# Changing an antibody Fv against a DUF2795 protein

The target is a DUF2795 domain-containing protein from Actinomycetota.

Target sequence: MALKVEELRDEYMDRLLDRITEVRYPSKELLDRAENLAYTPEQAERLVRYLIATVENARYPSHQLMDRVERILFGIPGR

Starting Fv, numbered sequentially along each chain: VH: DVKLVESGGGLVKPGGSLKLSCAASGFTFDSPFMSWVRQTPEKRLEWVAIIYYGSGSKYYSDSVKGRFTISRDNAKNTLYLQMSSLKSEDTAMYYCTRGNGRGPALHIFGYWGQGTSVTVSS VL: DIQMTQSPASLSASVGETVTITCRASGNIYRWLAWYQQKQGKSPQLLVYNAKRLEDGVPSRFSGSGSGTQYSLKINSLQPEDFGSYYCQHGYLDSVTFGGGTKLEIK

Predicted starting complex, target first:
Amino acid sequence: MALKVEELRDEYMDRLLDRITEVRYPSKELLDRAENLAYTPEQAERLVRYLIATVENARYPSHQLMDRVERILFGIPGR
Amino acid sequence: DVKLVESGGGLVKPGGSLKLSCAASGFTFDSPFMSWVRQTPEKRLEWVAIIYYGSGSKYYSDSVKGRFTISRDNAKNTLYLQMSSLKSEDTAMYYCTRGNGRGPALHIFGYWGQGTSVTVSS
Amino acid sequence: DIQMTQSPASLSASVGETVTITCRASGNIYRWLAWYQQKQGKSPQLLVYNAKRLEDGVPSRFSGSGSGTQYSLKINSLQPEDFGSYYCQHGYLDSVTFGGGTKLEIK
């Protein structure tokens, strides 16, 4: 039971992270959910790398996107 | 539907220059970038350059950095590749590509033109 | 700088067989991998993105899998139109790399 729940959790996180990279403009809610649920270093790194690429390629990256990157990398409260 | 048509290829001597064009039609703002990918005579695919629509950011492979310039004219829906200091290793079929309308972080080439041939030979 | 090692370089198979093509990355690519099909005399076409997502219009006999550094494309029950070349590809920012390709020929 516990091992199956952990496997399903990892599958859900993979699907969530895939969904974020599949949509052109992921919602704040999707990003919040991914940020709150990413528990492994690989999951966090995958999300951060996506966000860095998004900031790099935005005409004017929002403070919100930059705050997310900083929260994940440095543990800074900046909401 | 998205349609990409390349032009401007040809035969050129080493050290020469060429400018490739890619006319885009049916284009929507679903994709944040366009790109050039080349296929060598040995059938290897090599990425050349990417340009982002929003930021205007440009990335180049190490093999062409400093020699090629990617640009776009949004009013004409046209992508360009200015090639200078051409080498025999630049001989290839050059494809204009565009992302598949999915997010900006992944370089996924969803749409390809038919290509324009560049031959660099003495 | 990520290098992609694709295998096999060539493969012969009969219609109806199932084949698997693999790509190994030199480092973690976080499932950011695509597969392309190129038929003789045509430009490449996207089959799979994000390692396992089929592009619209691609038959379900194609499937992608993998994570970390190892990825595979599986083609179940080969059809005559599936013969051609296949390429994997990873890209992130200024690092875009294709595998060396696999030529799939009819036996």

All structures and binding outcomes here are computed predictions, not measurements.

## 1. Heavy-chain F29Y, light-chain Y30R

This pair is predicted to impair binding. In the starting design, heavy-chain Phe29 makes a backbone hydrogen bond to target Arg24. Light-chain Tyr30, in CDR-L1, rests against target Glu42, Glu45, Arg46 and Arg49 and hydrogen-bonds to Glu45. The variant has no reliable pose. An arginine might be repelled by the target's own arginines, but either change could be responsible.

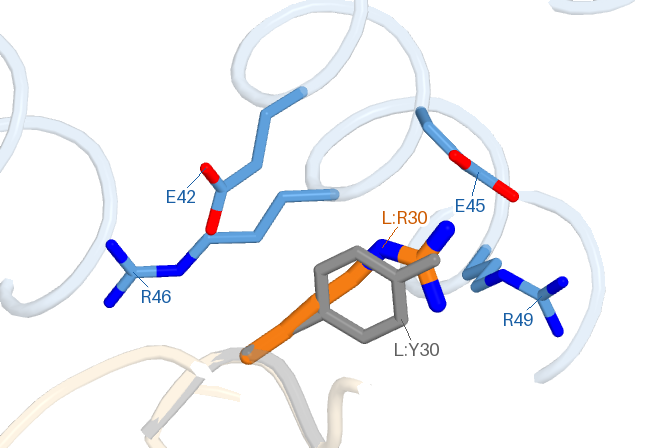
Light-chain Y30R laid onto the earlier pose near target Glu42, Glu45, Arg46 and Arg49, with the old side chain gray, the new one orange and the target blue. Here and below, any dashes link polar atoms that lie close in one sampled model; the text counts only contacts that most of the models share.

## 2. Light-chain Y92F

With Y92F alone, the Fv is less likely to bind, by the model. Light-chain Tyr92, in CDR-L3, lies against target Arg49 and Ala53 and hydrogen-bonds to the Arg49 backbone. Phenylalanine keeps the ring but lacks the hydroxyl, and the pose becomes uncertain. A polar group on the ring seems useful here.

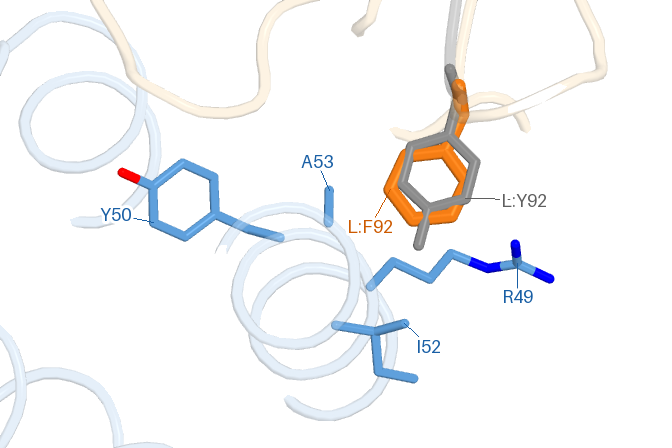
Light-chain Y92F beside target Arg49, Tyr50, Ile52 and Ala53.

## 3. Light-chain W32E and Y92W

The predicted effect is positive, and this variant becomes the working design. Light-chain Trp32 leaned on target Arg46 and Arg49, whereas Glu32 forms a salt bridge with Arg49. Light-chain Trp92 covers target Arg49 and Ile52 without the old backbone hydrogen bond, so that bond is not indispensable. Light-chain Lys52 also gains a salt bridge to target Asp18. Pairing an acid with Arg49 plausibly helps, though the changes share the credit.

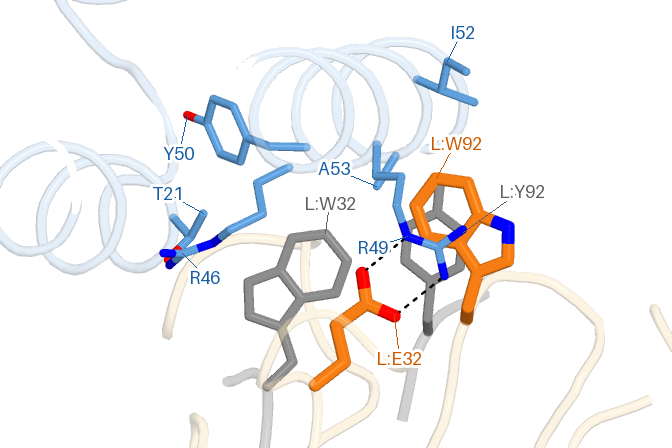
Light-chain W32E and Y92W near target Arg46, Arg49, Ile52 and Ala53.

## 4. Heavy-chain Y52L, light-chain Y30D

Together these are predicted to impair binding severely. They remove the heavy-chain ring that touches target Glu56 and the light-chain ring spanning target Glu42, Glu45, Arg46 and Arg49. No dependable pose emerges. A short aspartate would offer less surface and put negative charge near the glutamates, which may be part of the cost.

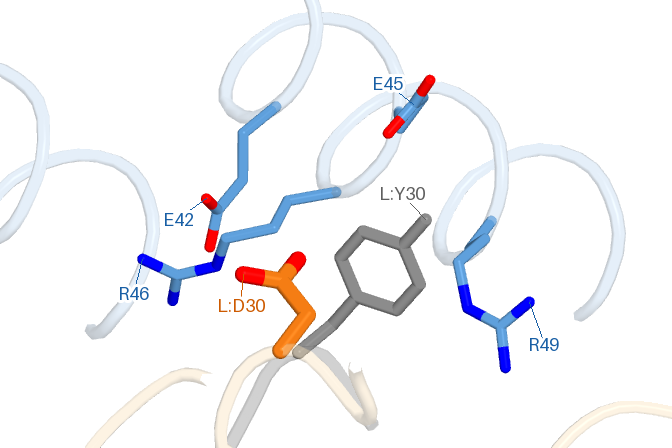
Light-chain Y30D laid onto the earlier pose beside target Glu42, Glu45, Arg46 and Arg49.

## 5. Heavy-chain G103I, light-chain Y30F

The model makes this variant less likely to bind. In CDR-H3, heavy-chain Ile103 trades glycine's backbone hydrogen bond with target Glu22 for packing against Thr21 and Glu22. Light-chain Phe30 still meets target Glu42, Glu45 and Arg49, but loses the Glu45 hydrogen bond and the Arg46 contact. The added nonpolar surface apparently does not make up for these losses.

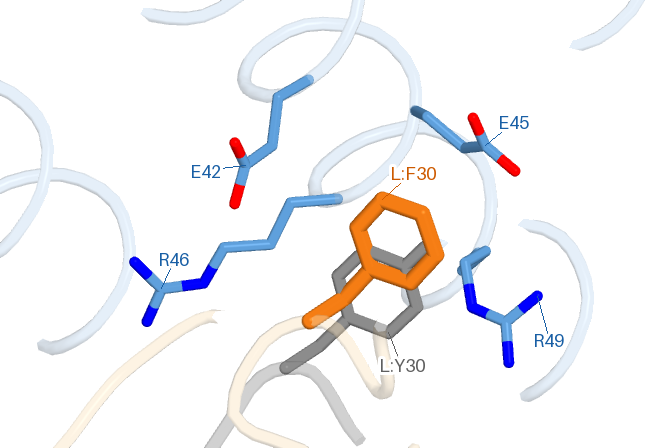
Light-chain Y30F against target Glu42, Glu45, Arg46 and Arg49.

## 6. Heavy-chain S55G, light-chain K52M

Here the predicted effect is strongly negative. Heavy-chain Ser55, in CDR-H2, hydrogen-bonds to both the backbone and side chain of target Glu56, while light-chain Lys52 pairs with target Asp18. Glycine has no hydroxyl and methionine no charge. Losing polar anchors at separate sites may explain why the model cannot place the variant with confidence.

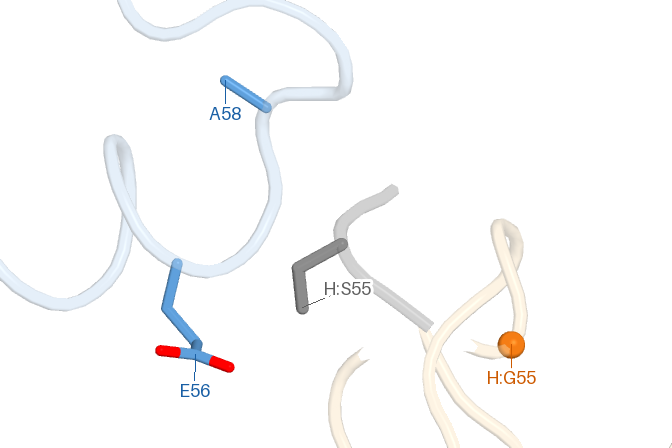
Heavy-chain S55G laid onto the earlier pose near target Glu56 and Ala58.

## 7. Heavy-chain S31Q, light-chain W92Q

These glutamines are predicted to impair binding. Heavy-chain Ser31 only grazes target Arg24, whereas light-chain Trp92 sits against target Arg49 and Ile52. The new pose is unreliable. Giving up the broad ring is the likelier cause, since a flexible amide covers that surface less well.

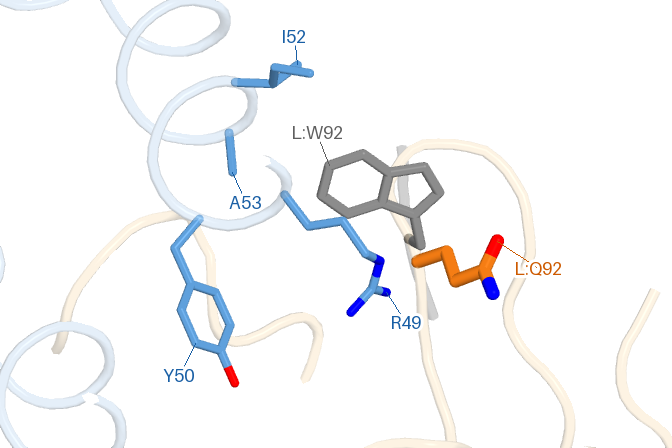
Light-chain W92Q near target Arg49, Tyr50, Ile52 and Ala53.

## 8. Heavy-chain A105T, light-chain W92Y

Predicted binding is about unchanged, so the working design stays. Heavy-chain Thr105 touches target Tyr50 as alanine did. Light-chain Tyr92 gives up target Ile52 but keeps Arg49 and regains the hydrogen bond to its backbone. Tyrosine and tryptophan both appear workable there.

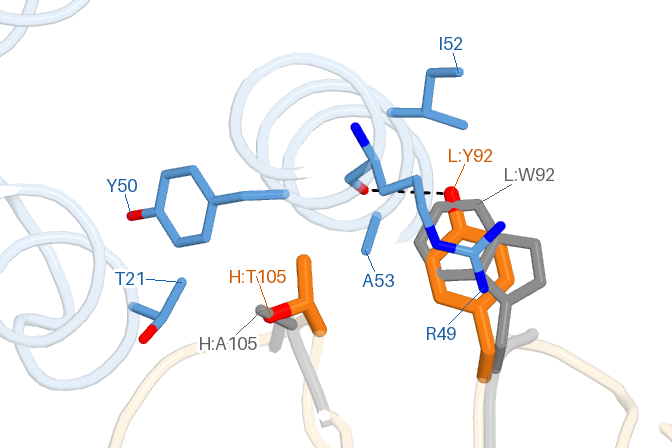
Light-chain W92Y and heavy-chain A105T near target Arg49, Tyr50, Ile52 and Ala53.

## 9. Light-chain Y30K

On its own, Y30K has a negative predicted effect. The tyrosine's contacts with target Glu42, Glu45, Arg46 and Arg49 give way to an uncertain pose. Along with the earlier arginine and aspartate variants, this suggests that a patch of mixed charge suits a neutral ring better than either charge.

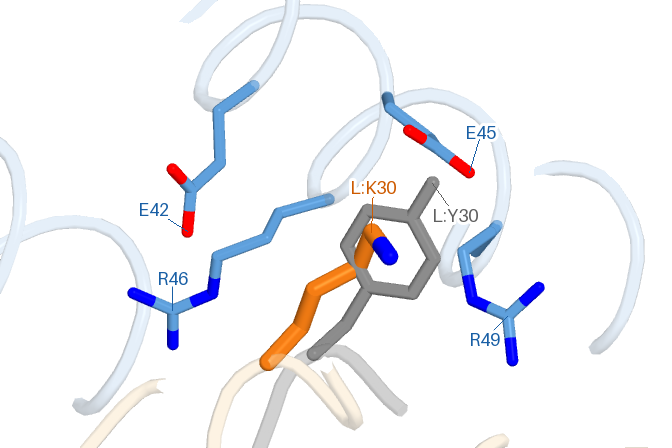
Light-chain Y30K beside target Glu42, Glu45, Arg46 and Arg49.

## 10. Light-chain N28W

This change is predicted to improve binding and is carried forward. Light-chain Asn28 hardly reaches target Glu42, but the larger tryptophan packs against it. Elsewhere, heavy-chain Ser55 gains a hydrogen bond to the target Asn57 backbone, heavy-chain Leu106 meets target Thr21, and light-chain Asn50 bonds to target Asp18.

Meanwhile, light-chain Tyr30 loses its Glu45 hydrogen bond and Arg46 contact, and light-chain Lys52 its Asp18 salt bridge. The benefit may therefore come from a resettled interface as much as from the new ring.

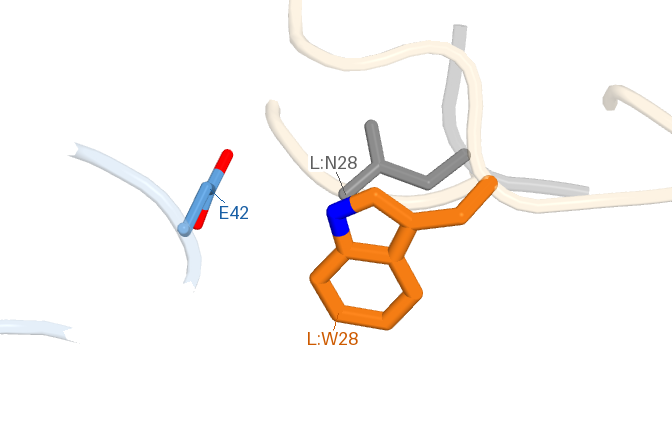
Light-chain N28W beside target Glu42.

## 11. Heavy-chain S55F and G103F, light-chain W92E

By the model, this variant is far less likely to bind, and it has no trustworthy pose. Heavy-chain Ser55 was bonded to the target Asn57 backbone, and heavy-chain Gly103 skimmed target Thr21 through Arg24. Phenylalanines could crowd both spots. Light-chain Glu92 also removes the ring from target Arg49 and Ile52, so no single cause stands out.

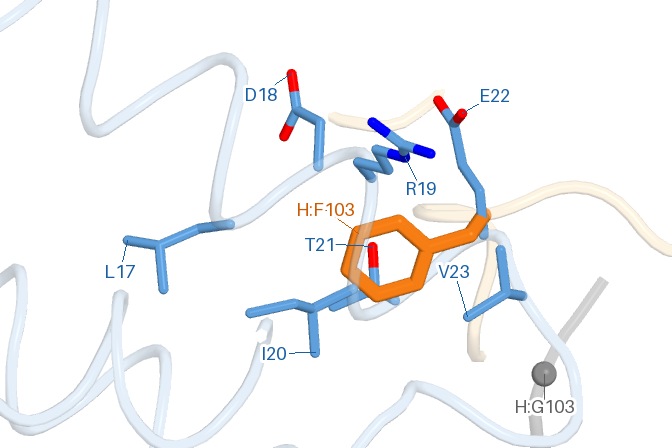
Heavy-chain G103F laid onto the earlier pose along target Leu17 through Val23.

## 12. Heavy-chain Y52F and G103T

The predicted effect is roughly neutral, and neither change is kept. Heavy-chain Phe52 retains the contact with target Asn57 and adds Glu56, while heavy-chain Thr103 fits more closely than glycine against target Thr21 and Glu22. Heavy-chain Ser55 switches its hydrogen bond from Asn57 to Glu56, and light-chain Tyr49 lets go of Glu22. Gains and losses seem to cancel.

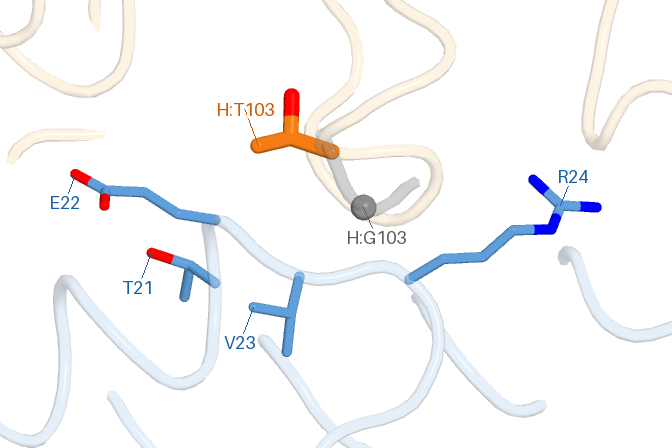
Heavy-chain G103T near target Thr21, Glu22, Val23 and Arg24.

## 13. Heavy-chain G103S, light-chain Y30R and W92G

This combination is predicted to impair binding sharply. Heavy-chain Gly103 had only glancing contacts, but light-chain Tyr30 lay on target Glu45 and Arg49, and light-chain Trp92 on target Arg49 and Ile52. The model finds no convincing pose. Stripping both rings from around Arg49 probably matters more than adding the small serine.

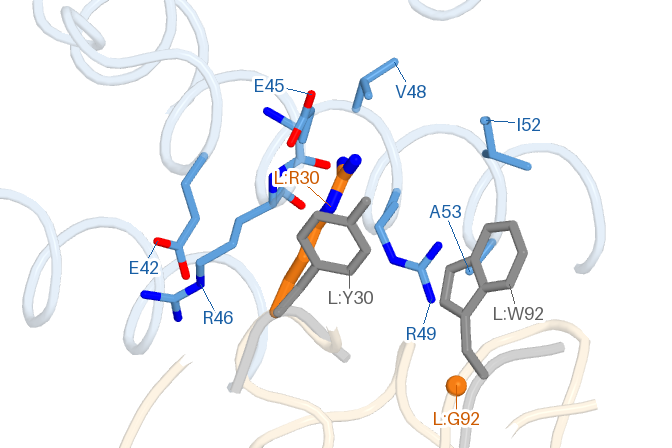
Light-chain Y30R and W92G laid onto the earlier pose near target Glu45, Arg49 and Ile52.

## 14. Heavy-chain Y52F and H107Y

The variant is more likely to bind, by the model, and becomes the working design. Heavy-chain Phe52 packs against target Asn57 just as tyrosine did. Heavy-chain His107 had no stable contact, but the longer Tyr107 hydrogen-bonds to Asn57, and the heavy-chain Pro104 backbone now does too. Since Y52F was also in the neutral variant 12, H107Y is the likelier contributor, though it is not tested alone.

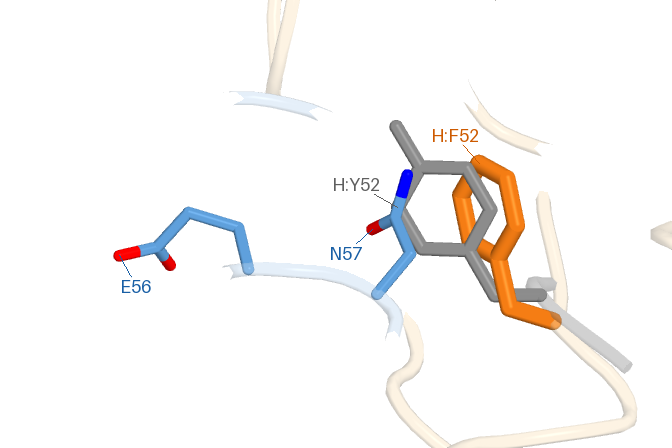
Heavy-chain Y52F beside target Glu56 and Asn57.

## 15. Heavy-chain F52G, light-chain L93I

The predicted effect of this pair is negative. Heavy-chain Gly52 no longer reaches target Asn57, and nearby heavy-chain Ser55 loses its hold on that residue as well. Light-chain Leu93 touched target Ile52, Ala53 and Glu56, whereas isoleucine, branching closer to the backbone, keeps only Ala53. Both changes thin the packing, which plausibly accounts for the decline.

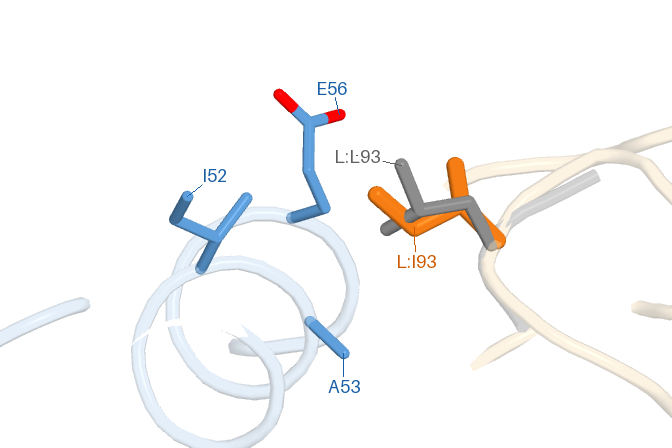
Light-chain L93I near target Ile52, Ala53 and Glu56.

## 16. Heavy-chain S31P, light-chain W92Y and D94S

These changes are predicted to improve binding, and all enter the working design. Heavy-chain Pro31 brushes target Arg24, where serine had no lasting contact. Light-chain Tyr92 keeps tryptophan's packing and backbone hydrogen bond at target Arg49, while shifting from Ile52 to Ala53. Neither light-chain Asp94 nor Ser94 steadily touches the target. Heavy-chain Pro104 gains packing against target Asn57.

The contacts do not clearly explain the gain. Proline may stiffen CDR-H1, or serine may remove an unhelpful charge.

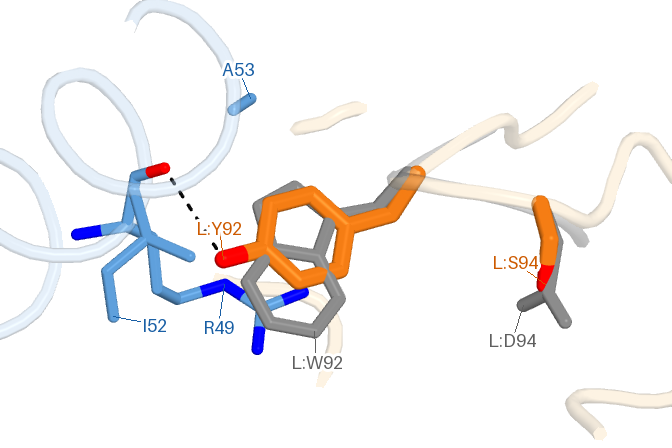
Light-chain W92Y and D94S near target Arg49, Ile52 and Ala53.

## 17. Heavy-chain D30E and A105V, light-chain K52R

The model leaves this variant less likely to bind. Heavy-chain Glu30 preserves the backbone hydrogen bond to target Arg24, and heavy-chain Val105 adds target Thr21 to alanine's contacts with Tyr50 and Ala53. Light-chain Lys52 paired with target Glu11 and Asp14, while Arg52 pairs with Glu11 and Asp18 but approaches the like charge of Arg15.

Heavy-chain Pro104 and Tyr107 lose their hydrogen bonds to target Asn57, and light-chain Asn50 its bond to target Asp18. These losses and the possible repulsion may outweigh the extra packing.

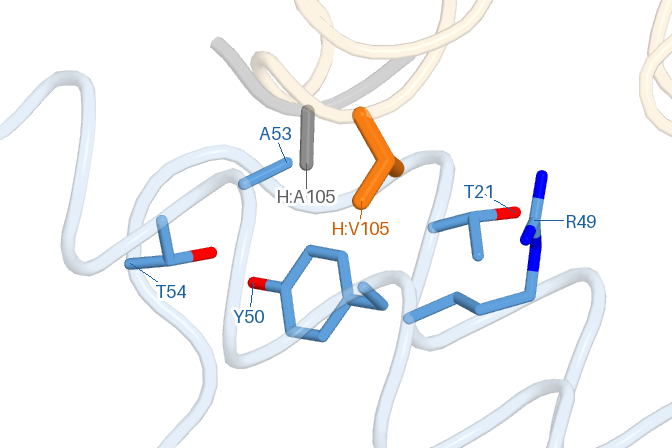
Heavy-chain A105V among target Thr21, Tyr50, Ala53 and Thr54.

## The resulting design

Variant 16 is the best overall, with a confidently modelled interface and far better predicted binding than the start. It carries heavy-chain S31P, Y52F and H107Y and light-chain N28W, W32E and D94S, with light-chain position 92 back at tyrosine.

Final sequence: VH: DVKLVESGGGLVKPGGSLKLSCAASGFTFDPPFMSWVRQTPEKRLEWVAIIFYGSGSKYYSDSVKGRFTISRDNAKNTLYLQMSSLKSEDTAMYYCTRGNGRGPALYIFGYWGQGTSVTVSS VL: DIQMTQSPASLSASVGETVTITCRASGWIYRELAWYQQKQGKSPQLLVYNAKRLEDGVPSRFSGSGSGTQYSLKINSLQPEDFGSYYCQHGYLSSVTFGGGTKLEIK

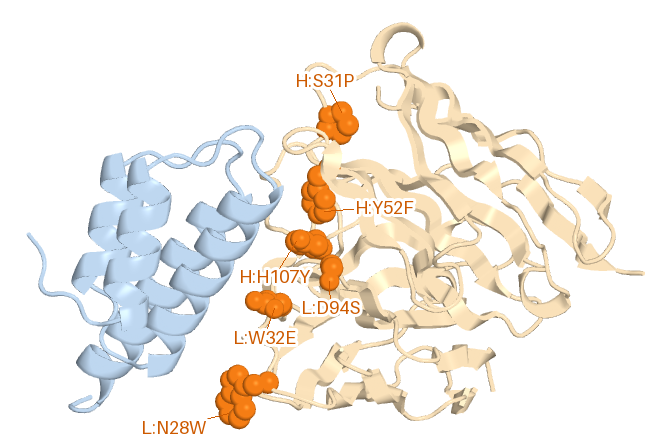
The whole final complex, with the target pale blue, the binder pale orange and side chains that differ from the start as orange spheres.

## What the target wants

Around target Arg49, the predictions favor light-chain tyrosine at 30, glutamate at 32, and tyrosine or tryptophan at 92, with Leu93 against target Ala53 and Glu56. Light-chain Trp28 helps when introduced, although its Glu42 contact is not evident in the final model.

Target Asn57 is best served by heavy-chain partners: a ring at 52, the small polar Ser55, and hydrogen bonds from Tyr107 and the Pro104 backbone. Target Glu11, Asp14 and Asp18 suit the positive charges of light-chain Arg31, Lys52 and Arg53.

The predictions argue against a charge at light-chain 30, and against phenylalanine or a nonaromatic residue at light-chain 92. Enlarging heavy-chain Gly103 or Ala105 brings no predicted gain in the combinations tried, and extra packing is a poor trade when the hydrogen bonds to Asn57 are lost with it.